# Reading a nanobody interface on a pilus assembly protein

The target is a pilus assembly protein from Planctomycetota, possibly a single domain of it: MAVVSPLLFAMLFGIIEYGWVFSVRQTLTTAAREGARLASLPGSSESQVQQRVNEVVGPLGLAGVVRTQLTRSTIDEPTENLRVWVHYGDVTLVGQFFGSTNFNLEAVCSMRKEGMD

The starting nanobody, numbered sequentially rather than by an antibody scheme: QVQLQESGGGLEQAGDSLRLSCAASGLTSSNSDAGWFRQAPGKEREFVAYIDWRDGETYYTNSVKGRFTISRDNAKNTVYLQMNSLKPEDTAVYYCARYEGYGLITSEGNYDYWGQGTQVTVSS

The two are predicted to dock like this:
């Protein structure tokens, strides 16, 4: 009982943390995709992109920890690139029990700027 | 309570190099990201460079890519901006800032602590 119980708790915490991290990564991916799509439209502003990112990440409580970098298109590079990321230590539930939390979870999406033929 | 002190500004010739430093006091942790902004005479303050404290990833405005390098020394709680190949267009007051917030890293409104600025003047 005693030897098996610590192993079962470790497996349970691992499953919980994995499911949470997966949800965070999916949300960041959606935010990067939605933000990049908005950025690709003519006349979009950086503040509109940030607002869309906040709307996507808000339901998981991530709006206060998400960082954003928008790289605007140029004549030579006609794509909008949006990177959204969080520091893992700011979002982990139990990851400190399994190792270092000193890294980032991120998503990146690039979309061709509309109207650039 | 939190104070950022820039140093290293001055008068330089075009093509020369200059290294700015920004020492922080009053911070209880070195886990804040850092950025540099600049304000040219008669213009709005603009983003120059950013460094993520955790993985050291850096981002630069297009006009300084390849010429400026942001770095940090966590032990001294100090952020540096190495400015190479200076141009007259780089003339501005340079501000360091610390980012403990969220959102766009290029938006000055998202930075929590600011220095008083150091003047950099580049003549032809």
């Amino acid at each position: 009982m005693a030897v098996v119980s610590p192993l079962l708790f470790a497996m349970l915490f691992g499953i919980i943390e994995y499911g949470w991290v997966f949800s965070v990564r999916q949300t960041l991916t959606t935010a990067a995709r939605e933000g990049a799509r908005l950025a690709s439209l003519p006349g979009s502003s950086e503040s509109q992109v940030q607002q869309r990112v906040n709307e996507v990440v808000g339901p998981l409580g991530l709006a206060g920890v998400v960082r954003t970098q928008l790289t605007r298109s140029t004549i030579d590079e006609p794509t909008e690139n949006l990177r959204v990321w969080v520091h893992y230590g700011d979002v982990t539930l139990v990851g400190q029990f399994f190792g270092s939390t000193n890294f980032n979870l991120e998503a990146v999406c690039s979309m061709r700027k509309e109207g650039m033929d | 309570q939190v104070q950022l002190q820039e140093s290293g500004g001055g008068l330089e010739q075009a093509g020369d190099s200059l290294r700015l430093s920004c020492a922080a006091s009053g911070l209880t942790s070195s886990n804040s990201d850092a950025g540099w902004f600049r304000q040219a005479p008669g213009k709005e303050r603009e983003f120059v460079a950013y460094i993520d404290w955790r993985d050291g990833e850096t981002y630069y405005t297009n006009s300084v890519k390849g010429r400026f390098t942001i770095s940090r020394d966590n032990a001294k709680n100090t952020v540096y901006l190495q400015m190479n190949s200076l141009k007259p267009e780089d003339t501005a007051v340079y501000y360091c800032a610390r980012y403990e917030g969220y959102g766009l890293i290029t938006s000055e409104g998202n930075y929590d602590y600011w220095g008083q600025g150091t003047q950099v003047t580049v003549s032809s």

All structures and outcomes here are computed, and none has been tested in the laboratory.

## CDR3 and CDR2 against helix and strands

What does Leu104Trp do in the binder's CDR3?

Prediction: It greatly weakens binding. Leu104 rests against target Glu46, Gln50 and Thr68, between a helix and a strand, and its backbone hydrogen-bonds to Gln50. The mutant cannot be placed reliably on the target, perhaps because the rigid indole is too bulky for this niche.

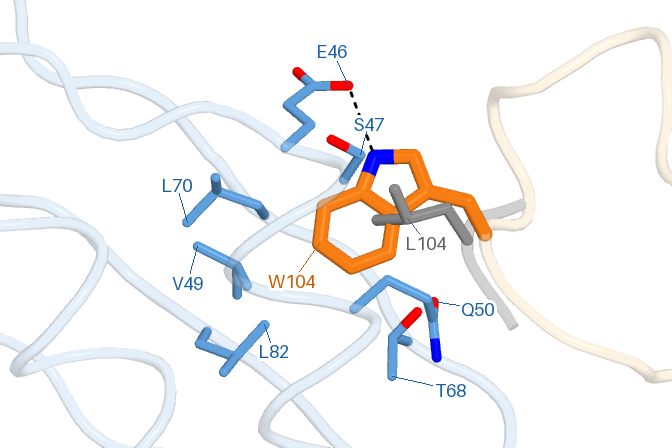
Leu104Trp near target Glu46, Gln50 and Thr68, with the old side chain gray, the new one orange and target residues blue. In every panel, a dashed line is a polar contact in that particular model; the text follows the consensus of the predictions, so the two can differ.

How does Asp52Trp fare in CDR2?

Prediction: It diminishes binding. Asp52 hydrogen-bonds to target Trp85 and His87, and tryptophan has no acceptor atom to replace the carboxylate. That loss may matter, though the mutant's position is too uncertain to tell.

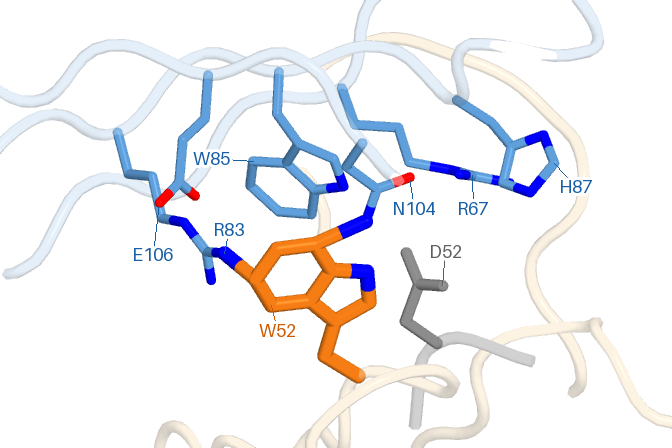
Asp52Trp beside target Trp85 and His87.

What about Asp52Gly/Tyr102Trp, spanning both loops?

Prediction: The pair is deleterious. Glycine removes the same carboxylate, while tryptophan enlarges a ring lying on the target's Ala63, Gly64 and Val65 loop. No dependable binding mode emerges, and either mutation could be responsible.

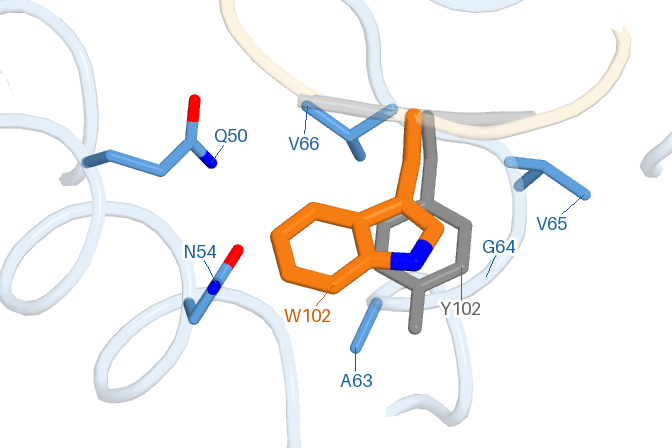
Tyr102Trp by target Ala63, Gly64 and Val65.

How does Asp52Trp/Arg54Ser compare with the starting design?

Prediction: It is severely damaging, and the complex is again ill defined. Both original residues touch target His87. The drop exceeds that for Asp52Trp alone, suggesting that shortening Arg54 adds a cost in this setting.

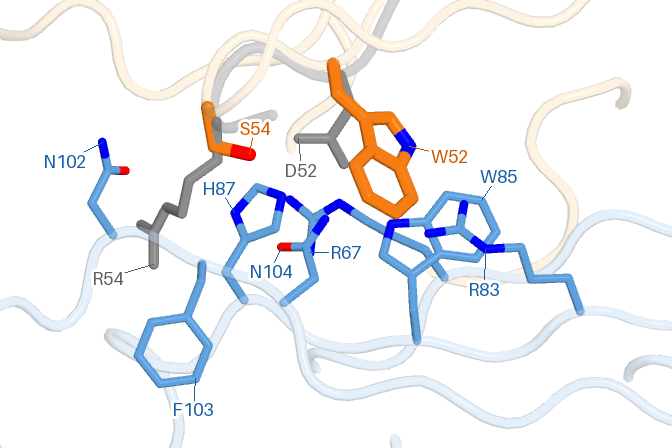
Asp52Trp/Arg54Ser laid onto the earlier design's pose, near target Trp85 and His87.

What follows from adding one methyl group with Gly103Ala?

Prediction: Binding weakens sharply. Binder Gly103 makes backbone hydrogen bonds with target Val66 and Thr68, much as neighboring strands do. The mutant finds no convincing fit, so this pairing may need glycine's small size or unusual backbone freedom.

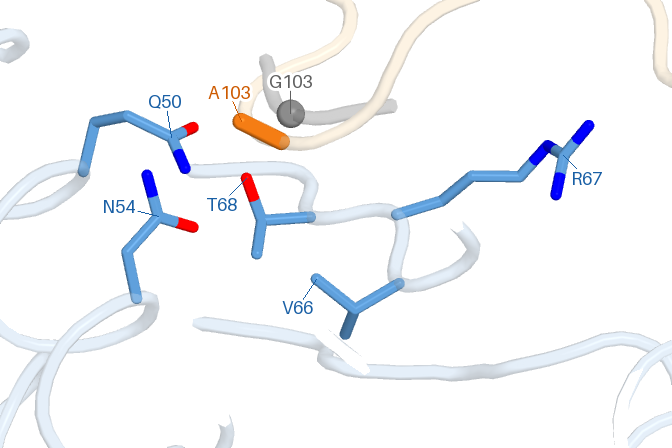
Gly103Ala alongside target Val66, Arg67 and Thr68.

What is the effect of Tyr99Leu/Ile105Leu in CDR3?

Prediction: It is strongly deleterious, with no trustworthy complex. Tyr99 lies against target Arg67, while Ile105 pairs its backbone with Thr68 and contacts the target's Gln69 and Trp85. Losing either an aromatic face or a strand-favoring branched side chain could be the cause.

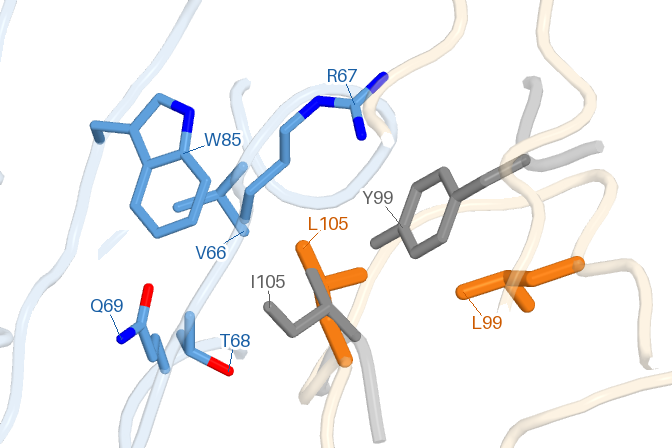
Tyr99Leu/Ile105Leu around target Arg67, Thr68, Gln69 and Trp85.

Where does Tyr99Phe/Leu104Met leave the binder?

Prediction: It strengthens binding, and this mutant becomes the working design. Phe99 keeps a ring against target Arg67. Met104 still touches target Glu46 and Thr68, now reaches Val49 and Leu70, and adds a backbone hydrogen bond to Thr68. A flexible chain plausibly enters where tryptophan could not, although neither mutation is tested alone.

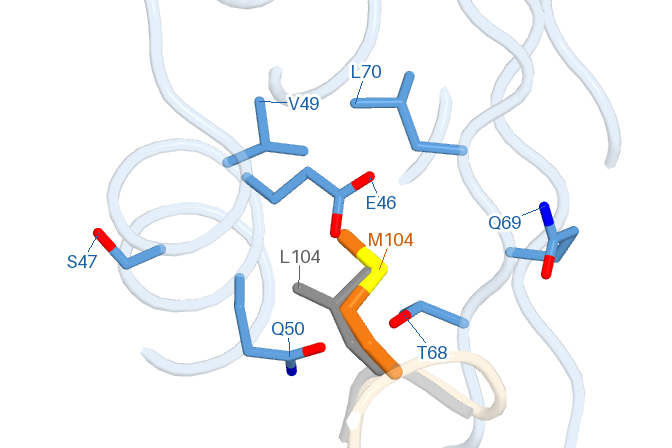
Leu104Met among target Glu46, Val49, Thr68 and Leu70.

## Charged and polar positions across the loops

What happens with Arg54Lys/Asp55Lys in CDR2?

Prediction: It diminishes binding relative to the working design. Lys54 still lies against target His87 and Asn102, but lacks arginine's hydrogen bond to His87 and salt bridge to target Asp90. Lys55 only grazes target Asn104, which Asp55 hydrogen-bonded. The missing polar contacts probably account for the decline.

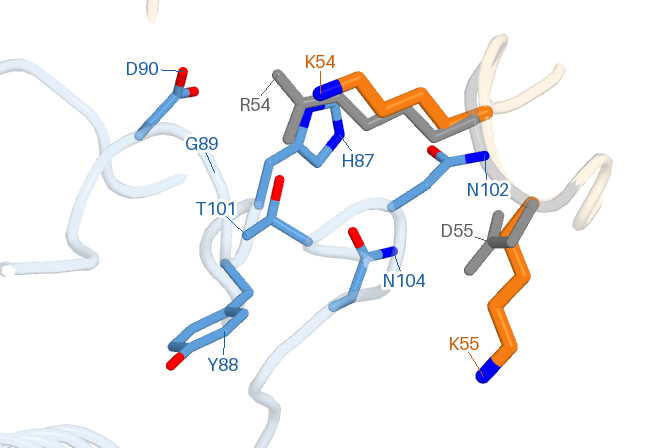
Arg54Lys/Asp55Lys near target His87, Asp90, Asn102 and Asn104.

How is Asp33Ser/Tyr102Glu, in CDR1 and CDR3, received?

Prediction: It is damaging. Ser33 offers target Arg67 a hydrogen bond in place of a salt bridge, and binder Asp52 pairs with that arginine while losing its bond to target His87. Glu102 still touches target Gly64 and Val65, but a charge may suit this nonpolar patch less than a ring.

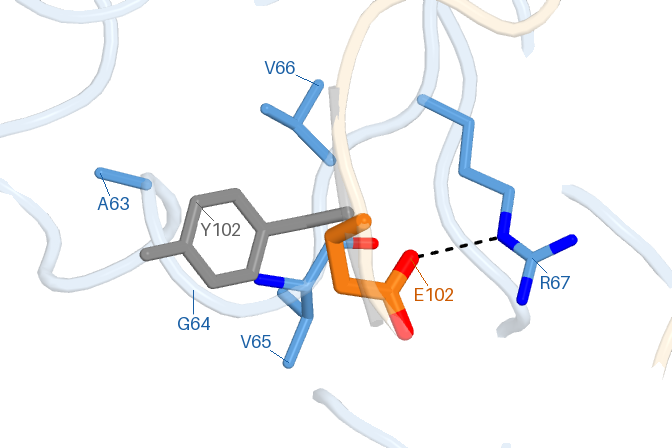
Tyr102Glu beside target Gly64 and Val65.

What comes of Glu100Arg/Thr106Asp in CDR3?

Prediction: It boosts binding greatly, and both mutations join the working design. The local contacts do not explain this. Glu100 only brushed target Arg67, and Arg100 has no stable partner. Thr106 hardly met the target, and Asp106 sits near the like-charged target Glu46. The benefit may be indirect, since binder Trp53 gains contact with target His87 and binder Arg54 bonds to the backbone of target Thr101.

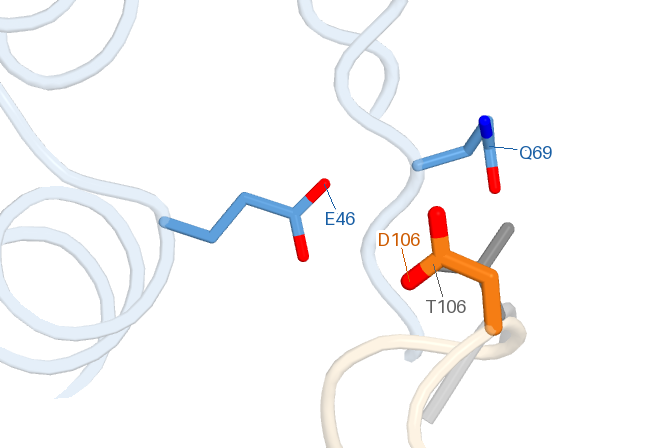
Thr106Asp near target Glu46 and Gln69.

## The His87 and Arg83 side of the sheet

What does Arg54Ile do on its own?

Prediction: It is advantageous, and is carried forward. Isoleucine gives up hydrogen bonds to target Thr101 and Asn102, but keeps contact with the target's His87, Asn102 and Phe103 and adds Asn104. Binder Trp53 leaves His87, while binder Asp33 and Asp52 gain hydrogen bonds to target His87 and Asn104, respectively. A compact side chain may let these neighbors settle closer.

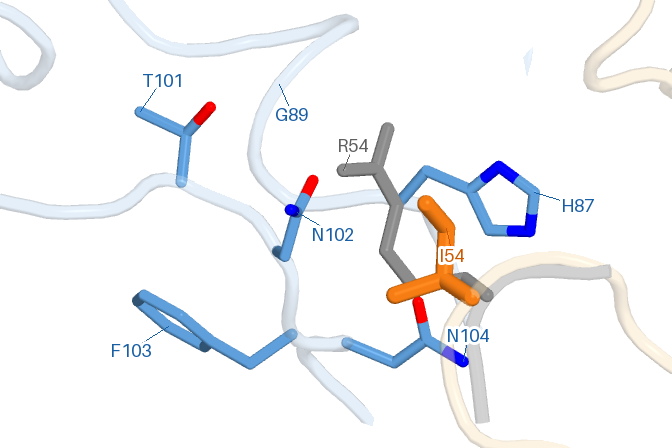
Arg54Ile among target His87, Asn102, Phe103 and Asn104.

How does the working design take Asp33Tyr/Glu57Arg?

Prediction: Binding weakens. Tyr33 makes no lasting contact, forfeiting the salt bridge to target Arg67 and the hydrogen bond to His87. In CDR2, Arg57 gains a salt bridge to target Glu106 but brings positive charge near target Arg83, which Glu57 scarcely touched. Binder Tyr59 also loses its bond to Arg83. These costs seem to outweigh the new pairing.

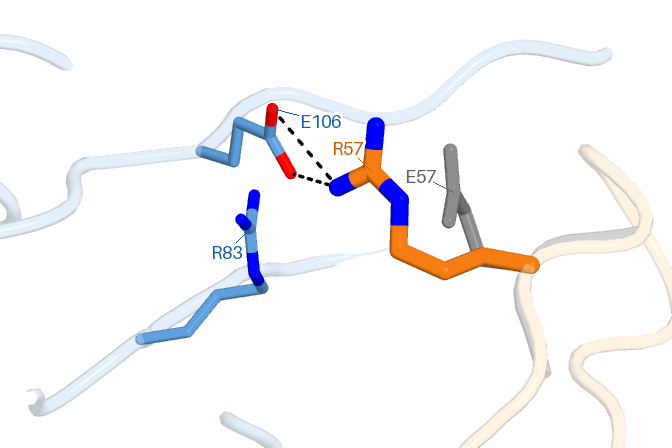
Glu57Arg near target Arg83 and Glu106.

What if CDR2 is trimmed by Ile54Ser/Tyr59Ala?

Prediction: The pair is neutral, and is not retained. Ser54 stays against target His87 and hydrogen-bonds to target Asn104 and the Phe103 backbone. Ala59 gives up tyrosine's contacts with target Trp85 and Arg83 and only skims Gln69. Gains may offset losses, or Tyr59 may contribute less than its contacts suggest.

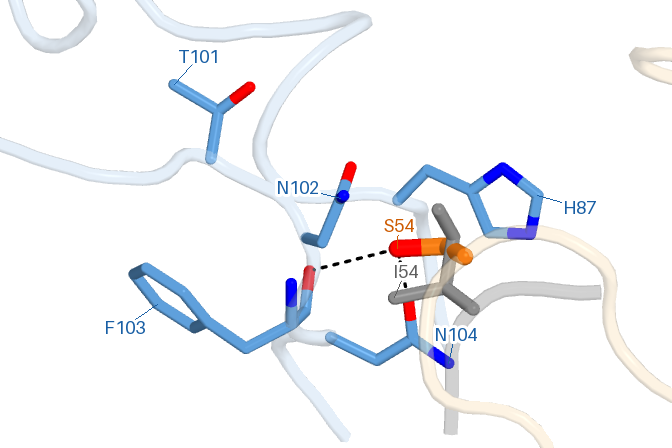
Ile54Ser beside target His87, Phe103 and Asn104.

## Around Arg67 and the adjoining loop

What is the result of Phe99Trp?

Prediction: It is deleterious. Trp99 still covers target Arg67, but binder Gly101 loses its backbone hydrogen bond to that arginine, and binder Asp33 its bond to target His87. The larger ring probably nudges its neighbors out of place.

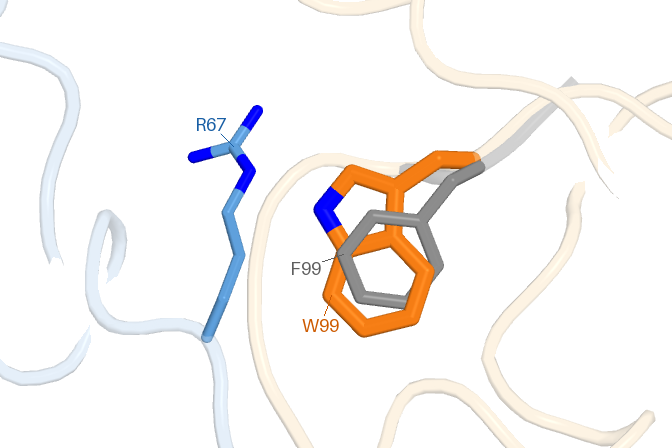
Phe99Trp against target Arg67.

How does Asp52Ser/Phe99Met turn out?

Prediction: It diminishes binding substantially. Ser52 bonds to target Arg67 instead of the target's Trp85, His87 and Asn104, and Met99 holds no consistent contact. Binder Tyr50 also trades target Trp85 for Arg67. The interface appears to rearrange, and the blame cannot be divided between the mutations.

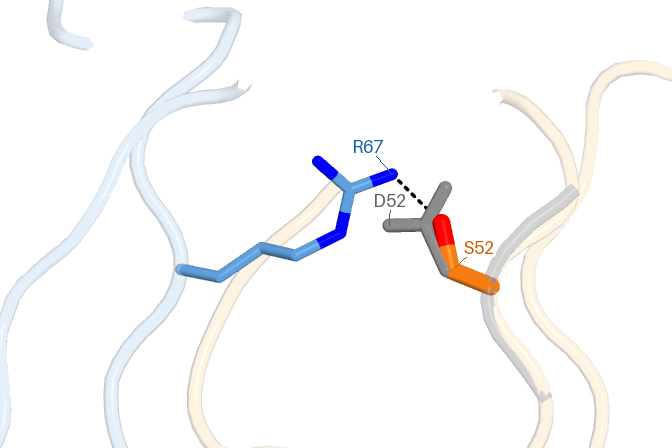
Asp52Ser near target Arg67, with the old binder laid onto the new pose.

What changes with Tyr102Phe/Asp106Glu in CDR3?

Prediction: The pair is tolerated, with no clear gain, so the working design stands. Binder Phe102 still lies on target Gly64 and Val65, suggesting that the hydroxyl is dispensable. Binder Glu106 leaves the vicinity of target Glu46 and hydrogen-bonds to Gln69 and the Leu70 backbone. Meanwhile, binder Met104 loses side-chain contact with target Val49 and Gln50, perhaps canceling the benefit.

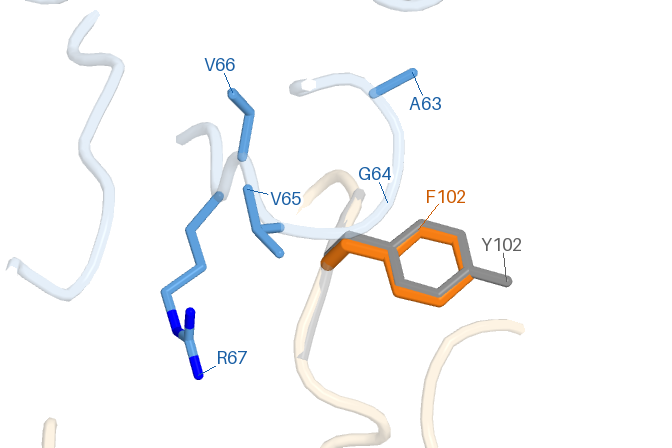
Tyr102Phe by target Gly64 and Val65.

## What this target asks of a binder

The best design carries Arg54Ile/Tyr99Phe/Glu100Arg/Leu104Met/Thr106Asp and is predicted to bind far more strongly than the starting nanobody: QVQLQESGGGLEQAGDSLRLSCAASGLTSSNSDAGWFRQAPGKEREFVAYIDWIDGETYYTNSVKGRFTISRDNAKNTVYLQMNSLKPEDTAVYYCARFRGYGMIDSEGNYDYWGQGTQVTVSS

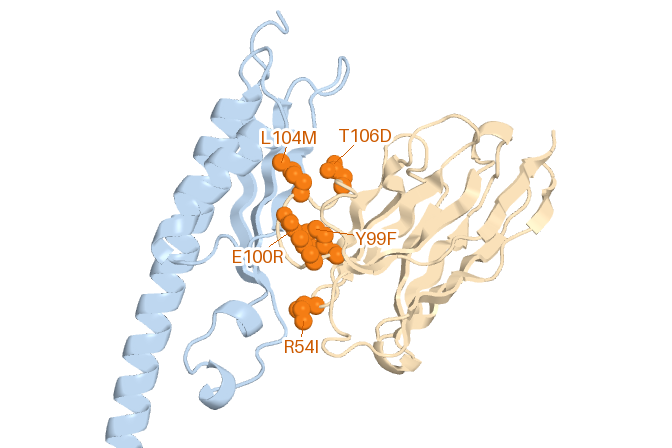
The whole final complex, with the target pale blue, the binder pale orange and side chains that differ from the start as orange spheres.

The predictions favor a CDR3 that pairs its backbone with target Val66 and Thr68, using Gly103 and Ile105. Beside them, binder position 104 suits a flexible hydrophobic chain such as methionine, reaching target Val49 and Leu70. Phenylalanine or tyrosine at binder position 99 covers target Arg67, and either ring at 102 fits the target's Gly64 and Val65.

Across the sheet, the models favor binder Asp33 facing target Arg67, Asp52 bonding to target Trp85, His87 and Asn104, and Asp55 near target Arg83 and Asn104. Every mutant replacing one of these aspartates fares worse, though most carry a second mutation. Binder position 54 prefers isoleucine to arginine, with serine tolerated alongside Tyr59Ala in the improved design. Binder Arg100 and Asp106 are favored together, for reasons that remain unclear.

The predictions argue against tryptophan at binder positions 52, 99 and 104, and against even alanine at 103. Less firmly, because the evidence comes from paired mutations, they also disfavor a nonaromatic residue at 99 or 102 and positive charge at 55 or 57, near the target's Arg83.